Researcher: The binder covers a mostly loop-built surface of the target, a bacterial peptidase S12 Pab87-related C-terminal domain-containing protein. It is a helical minibinder of 94 residues.

Target sequence: MGTLLGFDYSKPPASPAPASKNSAYLGRYTNDFFGEISVVEKEGGLAIIQGPKKMTFAMKHYDRDTFTYETEGENAVGRSGITFTIGPDGKATQVLVENLNVRGEGAFKRVPDQK

Starting binder: MKKRSTAEKLEKLFKIFEELFGEEDDDEEIKERIKKAIKKLRAKLRKIGDNEDLLKEFLEEVVQILIRIFEFNGGNPKVIERIKELSKEILREQ

Here is the predicted structure of the unmutated complex.
Amino acid sequence: MGTLLGFDYSKPPASPAPASKNSAYLGRYTNDFFGEISVVEKEGGLAIIQGPKKMTFAMKHYDRDTFTYETEGENAVGRSGITFTIGPDGKATQVLVENLNVRGEGAFKRVPDQK
Amino acid sequence: MKKRSTAEKLEKLFKIFEELFGEEDDDEEIKERIKKAIKKLRAKLRKIGDNEDLLKEFLEEVVQILIRIFEFNGGNPKVIERIKELSKEILREQ
């Protein structure tokens, strides 16, 4: 149970709206408090990779552009939301990681791909 | 035990985090990230000013923010336990 967040992701939505294509969410995101996360494809789904130690968490679709993941460790809060903001080109510009968003610090902005 | 204002408690927490992390030798990236985060949190503290209700709310949340930043960057669980202990003592002060 995500007590810090106030929203209970343990109950599935009645009629979930479909997610965008995985390609909309993939990439690197940063913020000034935490640093970098990455969203990647793993085992047919999405995973979020947090921090320089590459802590990796499976993402489960919840509703539209919102996913969840199971928080781990001593400060786990149960399932946390992961909500993407989709820009006009159909690609995410930001992701909000709810268990990191105690007072507004949990929003990570998309960084451009380098090729 | 000496009574502290809410703003003084917040500064003590920031200092404890800076000192405890400064004793870790094994990751300059984590050290730099914590310093940047505390700088941002001090800026937020200045914006709150002397609004005691907001200061008390911020005090309760700052410990959680700093612990999550530390964990996110792979901080030593034993250091996290020390931080939680010291923070509980500060939060209990009147």

Modeller: Every structure and outcome here is a computed prediction, and none is a laboratory measurement. Each step is compared with the parent, the best design so far.

Researcher: Binder Asn73, in helix 3, rests against target Pro52. Is N73H favourable?

Modeller: It is predicted to be neutral. Histidine keeps Pro52 and adds packing and a backbone hydrogen bond with target Phe34, to no net benefit. Asn73 stays.

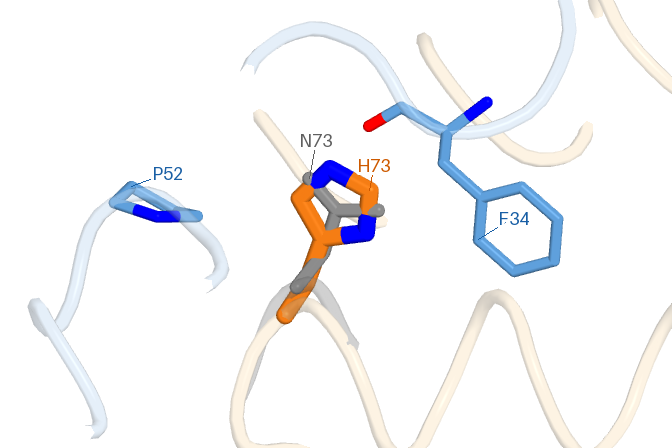
N73H beside target Phe34 and Pro52, with the old side chain gray, the new one orange and target residues blue. The close-ups each come from a single predicted structure, whose polar contacts are dashed; the text goes by what most predictions agree on, which may be fewer bonds.

Researcher: Binder Gln64, also in helix 3, touches target Val102. How does Q64I affect binding?

Modeller: Hardly at all, in the prediction. Isoleucine meets the same valine, so extra hydrophobicity seems to buy nothing here. Gln64 stays.

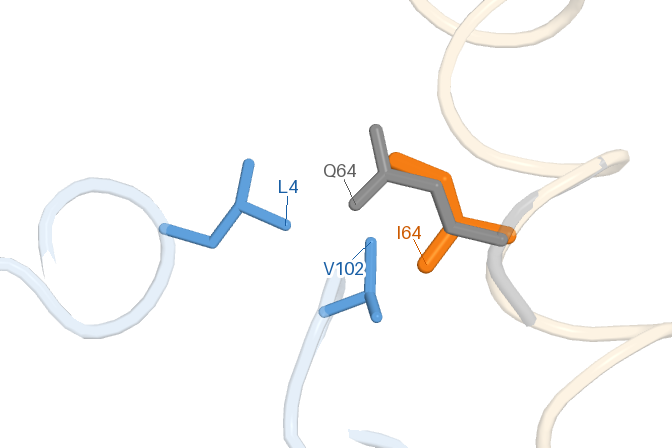
Q64I with target Leu4 and Val102.

Researcher: Binder Arg68, in helix 3, lies against target Phe34 and Leu100 and hydrogen-bonds to the backbone of Asn75 and Asn99. Is R68D worth pursuing?

Modeller: Not for binding, which is predicted to be unchanged. Aspartate loses those backbone bonds but keeps the packing and hydrogen-bonds to Asn75. Binder Gln64 also gains a bond to Asn75 while Glu71 loses one, so rearrangement may compensate. Arg68 stays.

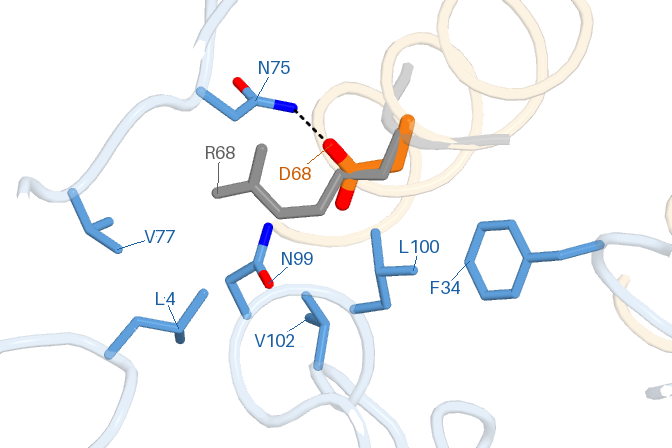
R68D among target residues including Phe34, Asn75, Asn99 and Leu100.

Researcher: Binder Glu29, in helix 2, has no consistent target contact. Is E29F favourable?

Modeller: Neither favourable nor harmful, as modelled. The ring reaches target Pro52, but that contact is probably too peripheral to matter. Glu29 stays.

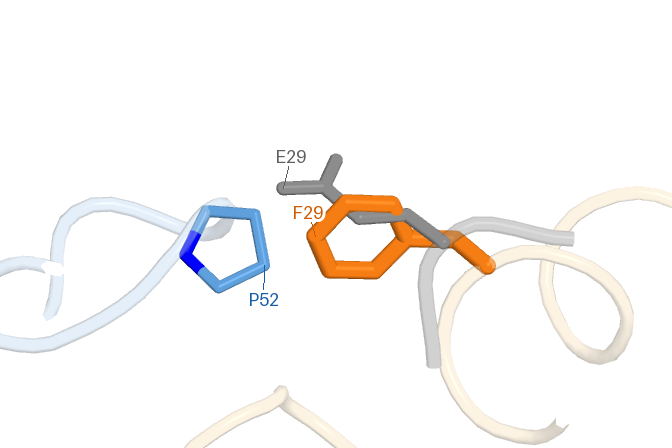
E29F with target Pro52.

Researcher: Binder Phe72, in helix 3, sits among target Phe34, Ile37, Gln50, Gly51, Leu100 and Phe108. What does F72R do to binding?

Modeller: It is predicted to weaken it greatly. No reliable bound arrangement emerges, so there are no new contacts to describe. A largely nonpolar pocket presumably suits the ring far better than a charged group that is costly to bury. Phe72 stays.

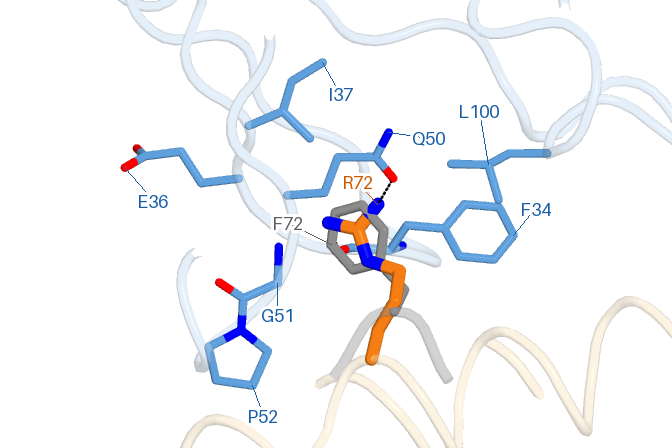
F72R with target residues including Phe34, Ile37, Gln50 and Leu100.

Researcher: Binder Lys40, in helix 2, contacts target Asp32 and Phe33, forming a salt bridge with the aspartate. Is K40L worth pursuing?

Modeller: Yes, it is predicted to bind better. Leucine gives up the salt bridge but still touches both residues. A nonpolar neighbour for Phe33 may be worth more than an ion pair competing with water. K40L enters the parent.

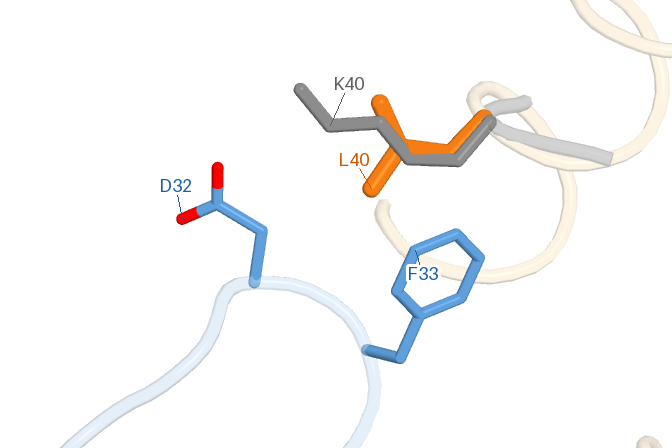
K40L with target Asp32 and Phe33.

Researcher: Binder Lys36, a helical turn earlier, only grazes target Asp32. Is K36R a favourable change?

Modeller: The prediction is neutral. Arginine finds no lasting contact, so its charge apparently goes unused. Lys36 stays.

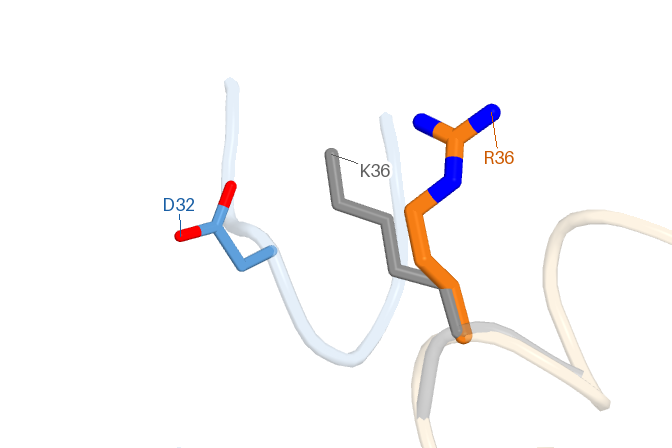
K36R with target Asp32.

Researcher: Binder Leu41, in helix 2, leans on target Phe33. How is binding affected by L41A?

Modeller: Very negatively, in the prediction. Alanine scarcely reaches Phe33, and binder Lys44 now lies near the like charge of target Arg103. The short side chain probably leaves the ring poorly covered. Leu41 stays.

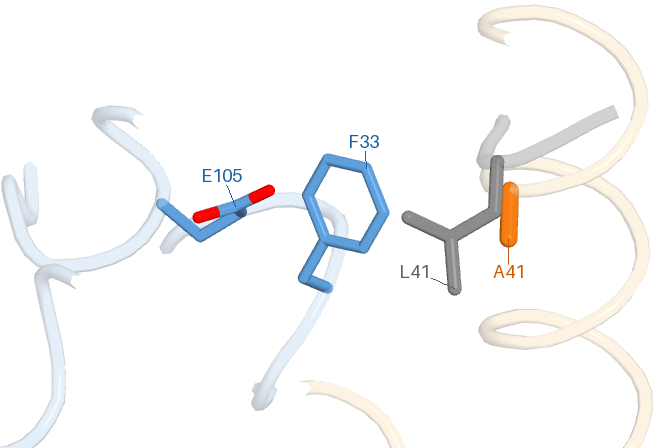
L41A with target Phe33 and Glu105.

Researcher: Binder Arg33, in helix 2, hydrogen-bonds to the backbone of target Asp32 and touches Phe34 and Gly35. Binder Glu81, in helix 4, sits near target Glu74. Are R33Q and E81R together worth pursuing?

Modeller: Yes, the pair is expected to bind better. Gln33 hydrogen-bonds to the backbone of target Asp32 and Phe33, keeping Phe34 but losing Gly35. Arg81 replaces a like-charge encounter with packing and a salt bridge to Glu74. Either could explain the gain, since neither appears alone. Both enter the parent.

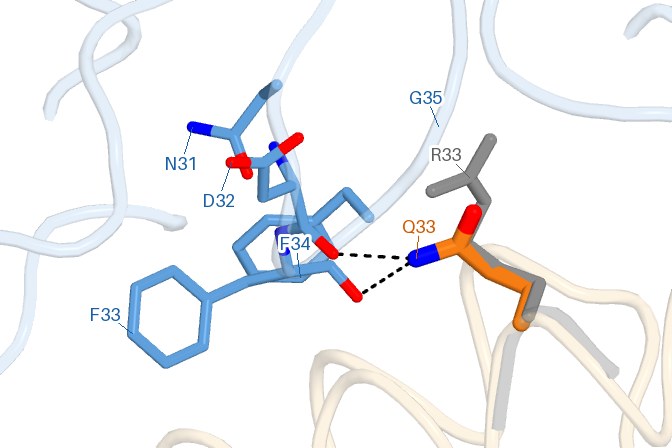
R33Q beside the target stretch from Asn31 to Gly35.

Researcher: Binder Glu61, in helix 3, touches target Val102 and forms a salt bridge with Arg103. Is E61R favourable?

Modeller: It comes out neutral in the prediction. Arginine lies against both residues without the bridge, and binder Lys44 ends up near Arg103. That ion pair seems dispensable, even with the charge reversed. Glu61 stays.

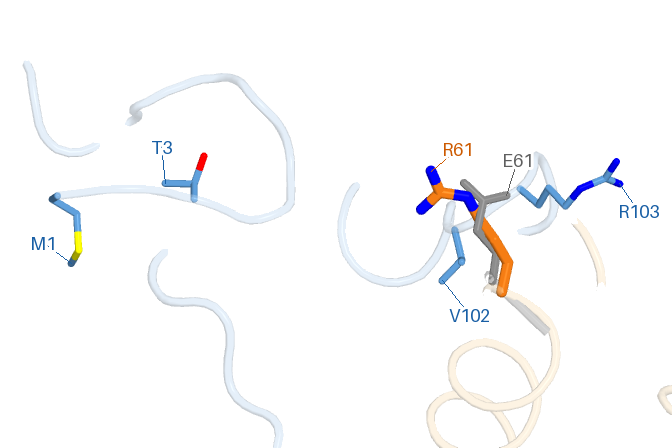
E61R with target residues including Val102 and Arg103.

Researcher: Binder Phe72 occupies the same target pocket in this parent and also touches Glu36. What does F72L do to binding?

Modeller: Predicted binding falls sharply. Leucine keeps Phe34, Gln50 and Leu100 but loses Glu36, Ile37, Gly51 and Phe108. Hydrophobicity alone appears insufficient, and the pocket probably needs the ring's size and shape. Phe72 stays.

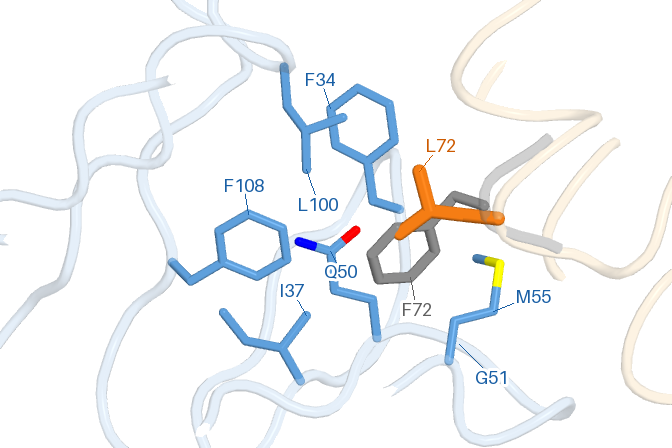
F72L among target residues including Phe34, Ile37, Leu100 and Phe108.

Researcher: Binder Gly74, in a loop, just brushes target Lys53. Is G74Q worth pursuing?

Modeller: Not for binding, as the computed result is much the same. Glutamine likewise only skims Lys53, so the added side chain seems to find little to hold. Gly74 stays.

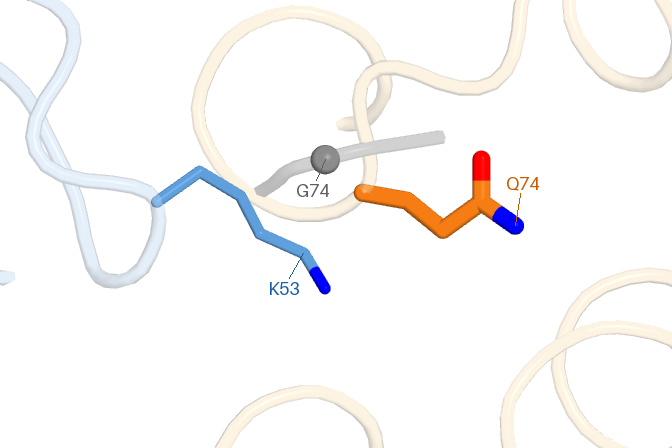
G74Q with target Lys53.

Researcher: Binder Glu61 still meets target Val102 and pairs with Arg103. Is E61W favourable?

Modeller: It is modelled as neutral. Tryptophan spreads across target Phe33, Val102, Arg103 and Glu105, hydrogen-bonding to the last. However, binder Lys44 loses its salt bridge to Glu105, Phe58 leaves Arg103 and Ile65 leaves Val102. The gains and losses may cancel. Glu61 stays.

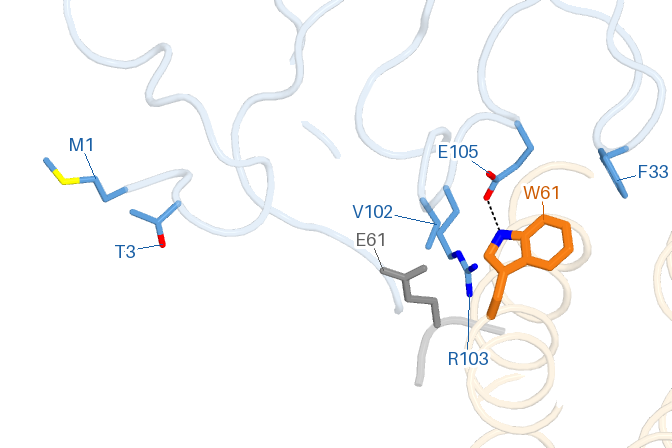
E61W with target residues including Phe33, Val102, Arg103 and Glu105.

Researcher: With binder Glu61 at target Val102 and Arg103, and Phe72 in its pocket, how do E61M and F72L together affect binding?

Modeller: Negatively, according to the prediction. Methionine lies on Val102, Arg103 and Glu105, while leucine again reaches only part of the pocket. F72L is the likely cause, given its effect alone. The drop is smaller this time, so methionine may offset some of it. Neither is kept.

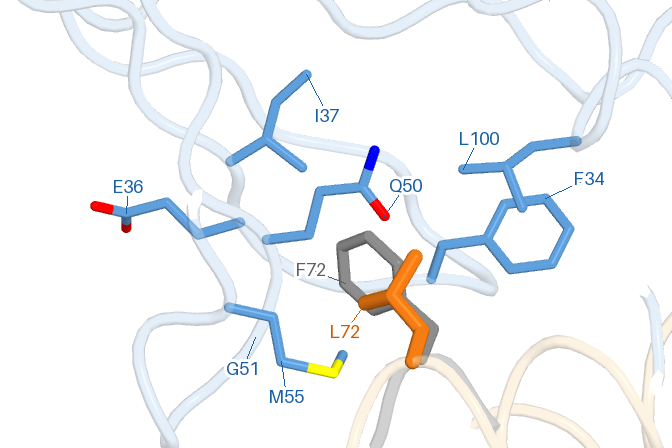
F72L, from the paired substitution, with target residues including Phe34, Ile37, Gln50 and Leu100.

Researcher: Binder Leu41 still rests on target Phe33. Is L41I worth pursuing?

Modeller: Not for binding, where no real change is expected. Isoleucine preserves that contact, while hydrogen bonds around target Asn75 reshuffle. Taken with the alanine result, this suggests nonpolar bulk matters more than branching here. Leu41 stays.

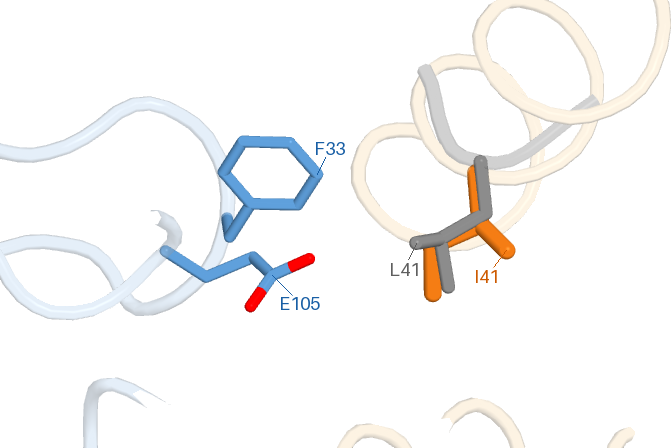
L41I with target Phe33 and Glu105.

Researcher: Binder Ile69, in helix 3, contacts target Phe33 and Phe34. Is I69L favourable?

Modeller: Yes, it is predicted to be favourable. Leucine touches the same rings. Elsewhere, binder Ile65 gains target Phe33 and Arg103, and binder Asp25 forms a salt bridge with Lys53, while Glu57 loses its bridge to Arg103. Leucine may fit better or steady the helix, but the contacts don't settle the reason. I69L enters the parent.

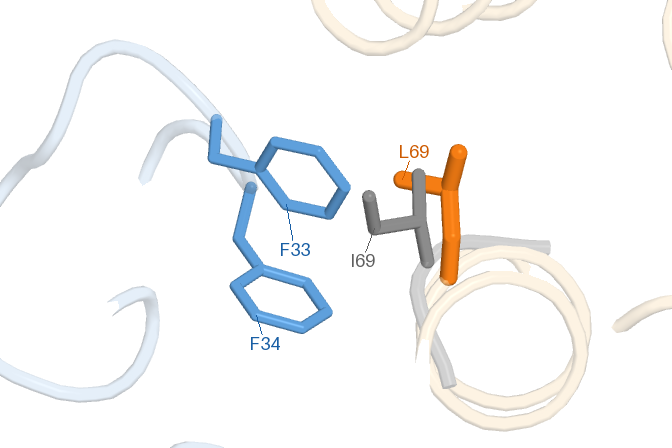
I69L with target Phe33 and Phe34.

Researcher: Binder Ile30, in helix 2, sits against target Pro52. How does I30T affect binding?

Modeller: It doesn't, really, in the prediction. Threonine is almost out of reach of Pro52, and the salt bridge from binder Asp25 to Lys53 disappears, suggesting both contacts contribute little. Ile30 stays.

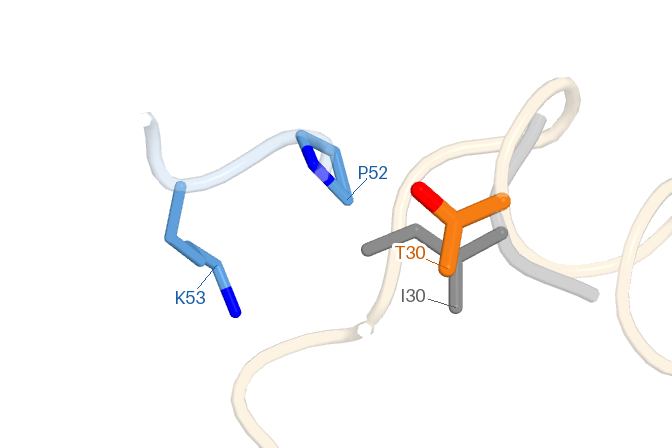
I30T with target Pro52 and Lys53.

Researcher: Which design is best overall?

Modeller: The one carrying R33Q, K40L, I69L and E81R. It is predicted to bind far better than the start, with a confidently modelled interface.

Final binder: MKKRSTAEKLEKLFKIFEELFGEEDDDEEIKEQIKKAIKLLRAKLRKIGDNEDLLKEFLEEVVQILIRLFEFNGGNPKVIRRIKELSKEILREQ

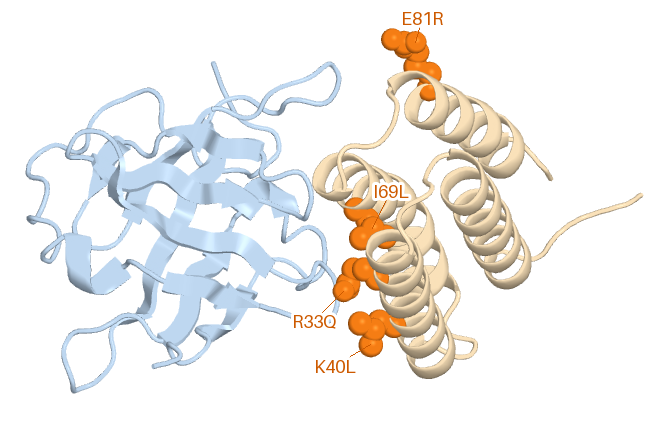
The whole final complex, with the target pale blue, the binder pale orange and side chains that differ from the start as orange spheres.

Researcher: What does this target want from a binder?

Modeller: The predictions favour close nonpolar packing around target Phe33 and Phe34. Binder position 72 does best with phenylalanine, filling the pocket lined by Phe34, Ile37, Leu100 and Phe108. Position 41 needs the bulk of leucine or isoleucine against Phe33, and leucine is preferred over the starting residues at 40 and 69.

Among polar contacts, the predictions favour binder Gln33 and Arg81 as a pair, one bonding to the target backbone and the other meeting Glu74. Binder positions 61, 64 and 68 tolerate quite different side chains, and added contacts at 29 or 73 bring no predicted gain. Avoid shrinking position 41, and avoid a smaller or charged side chain at 72.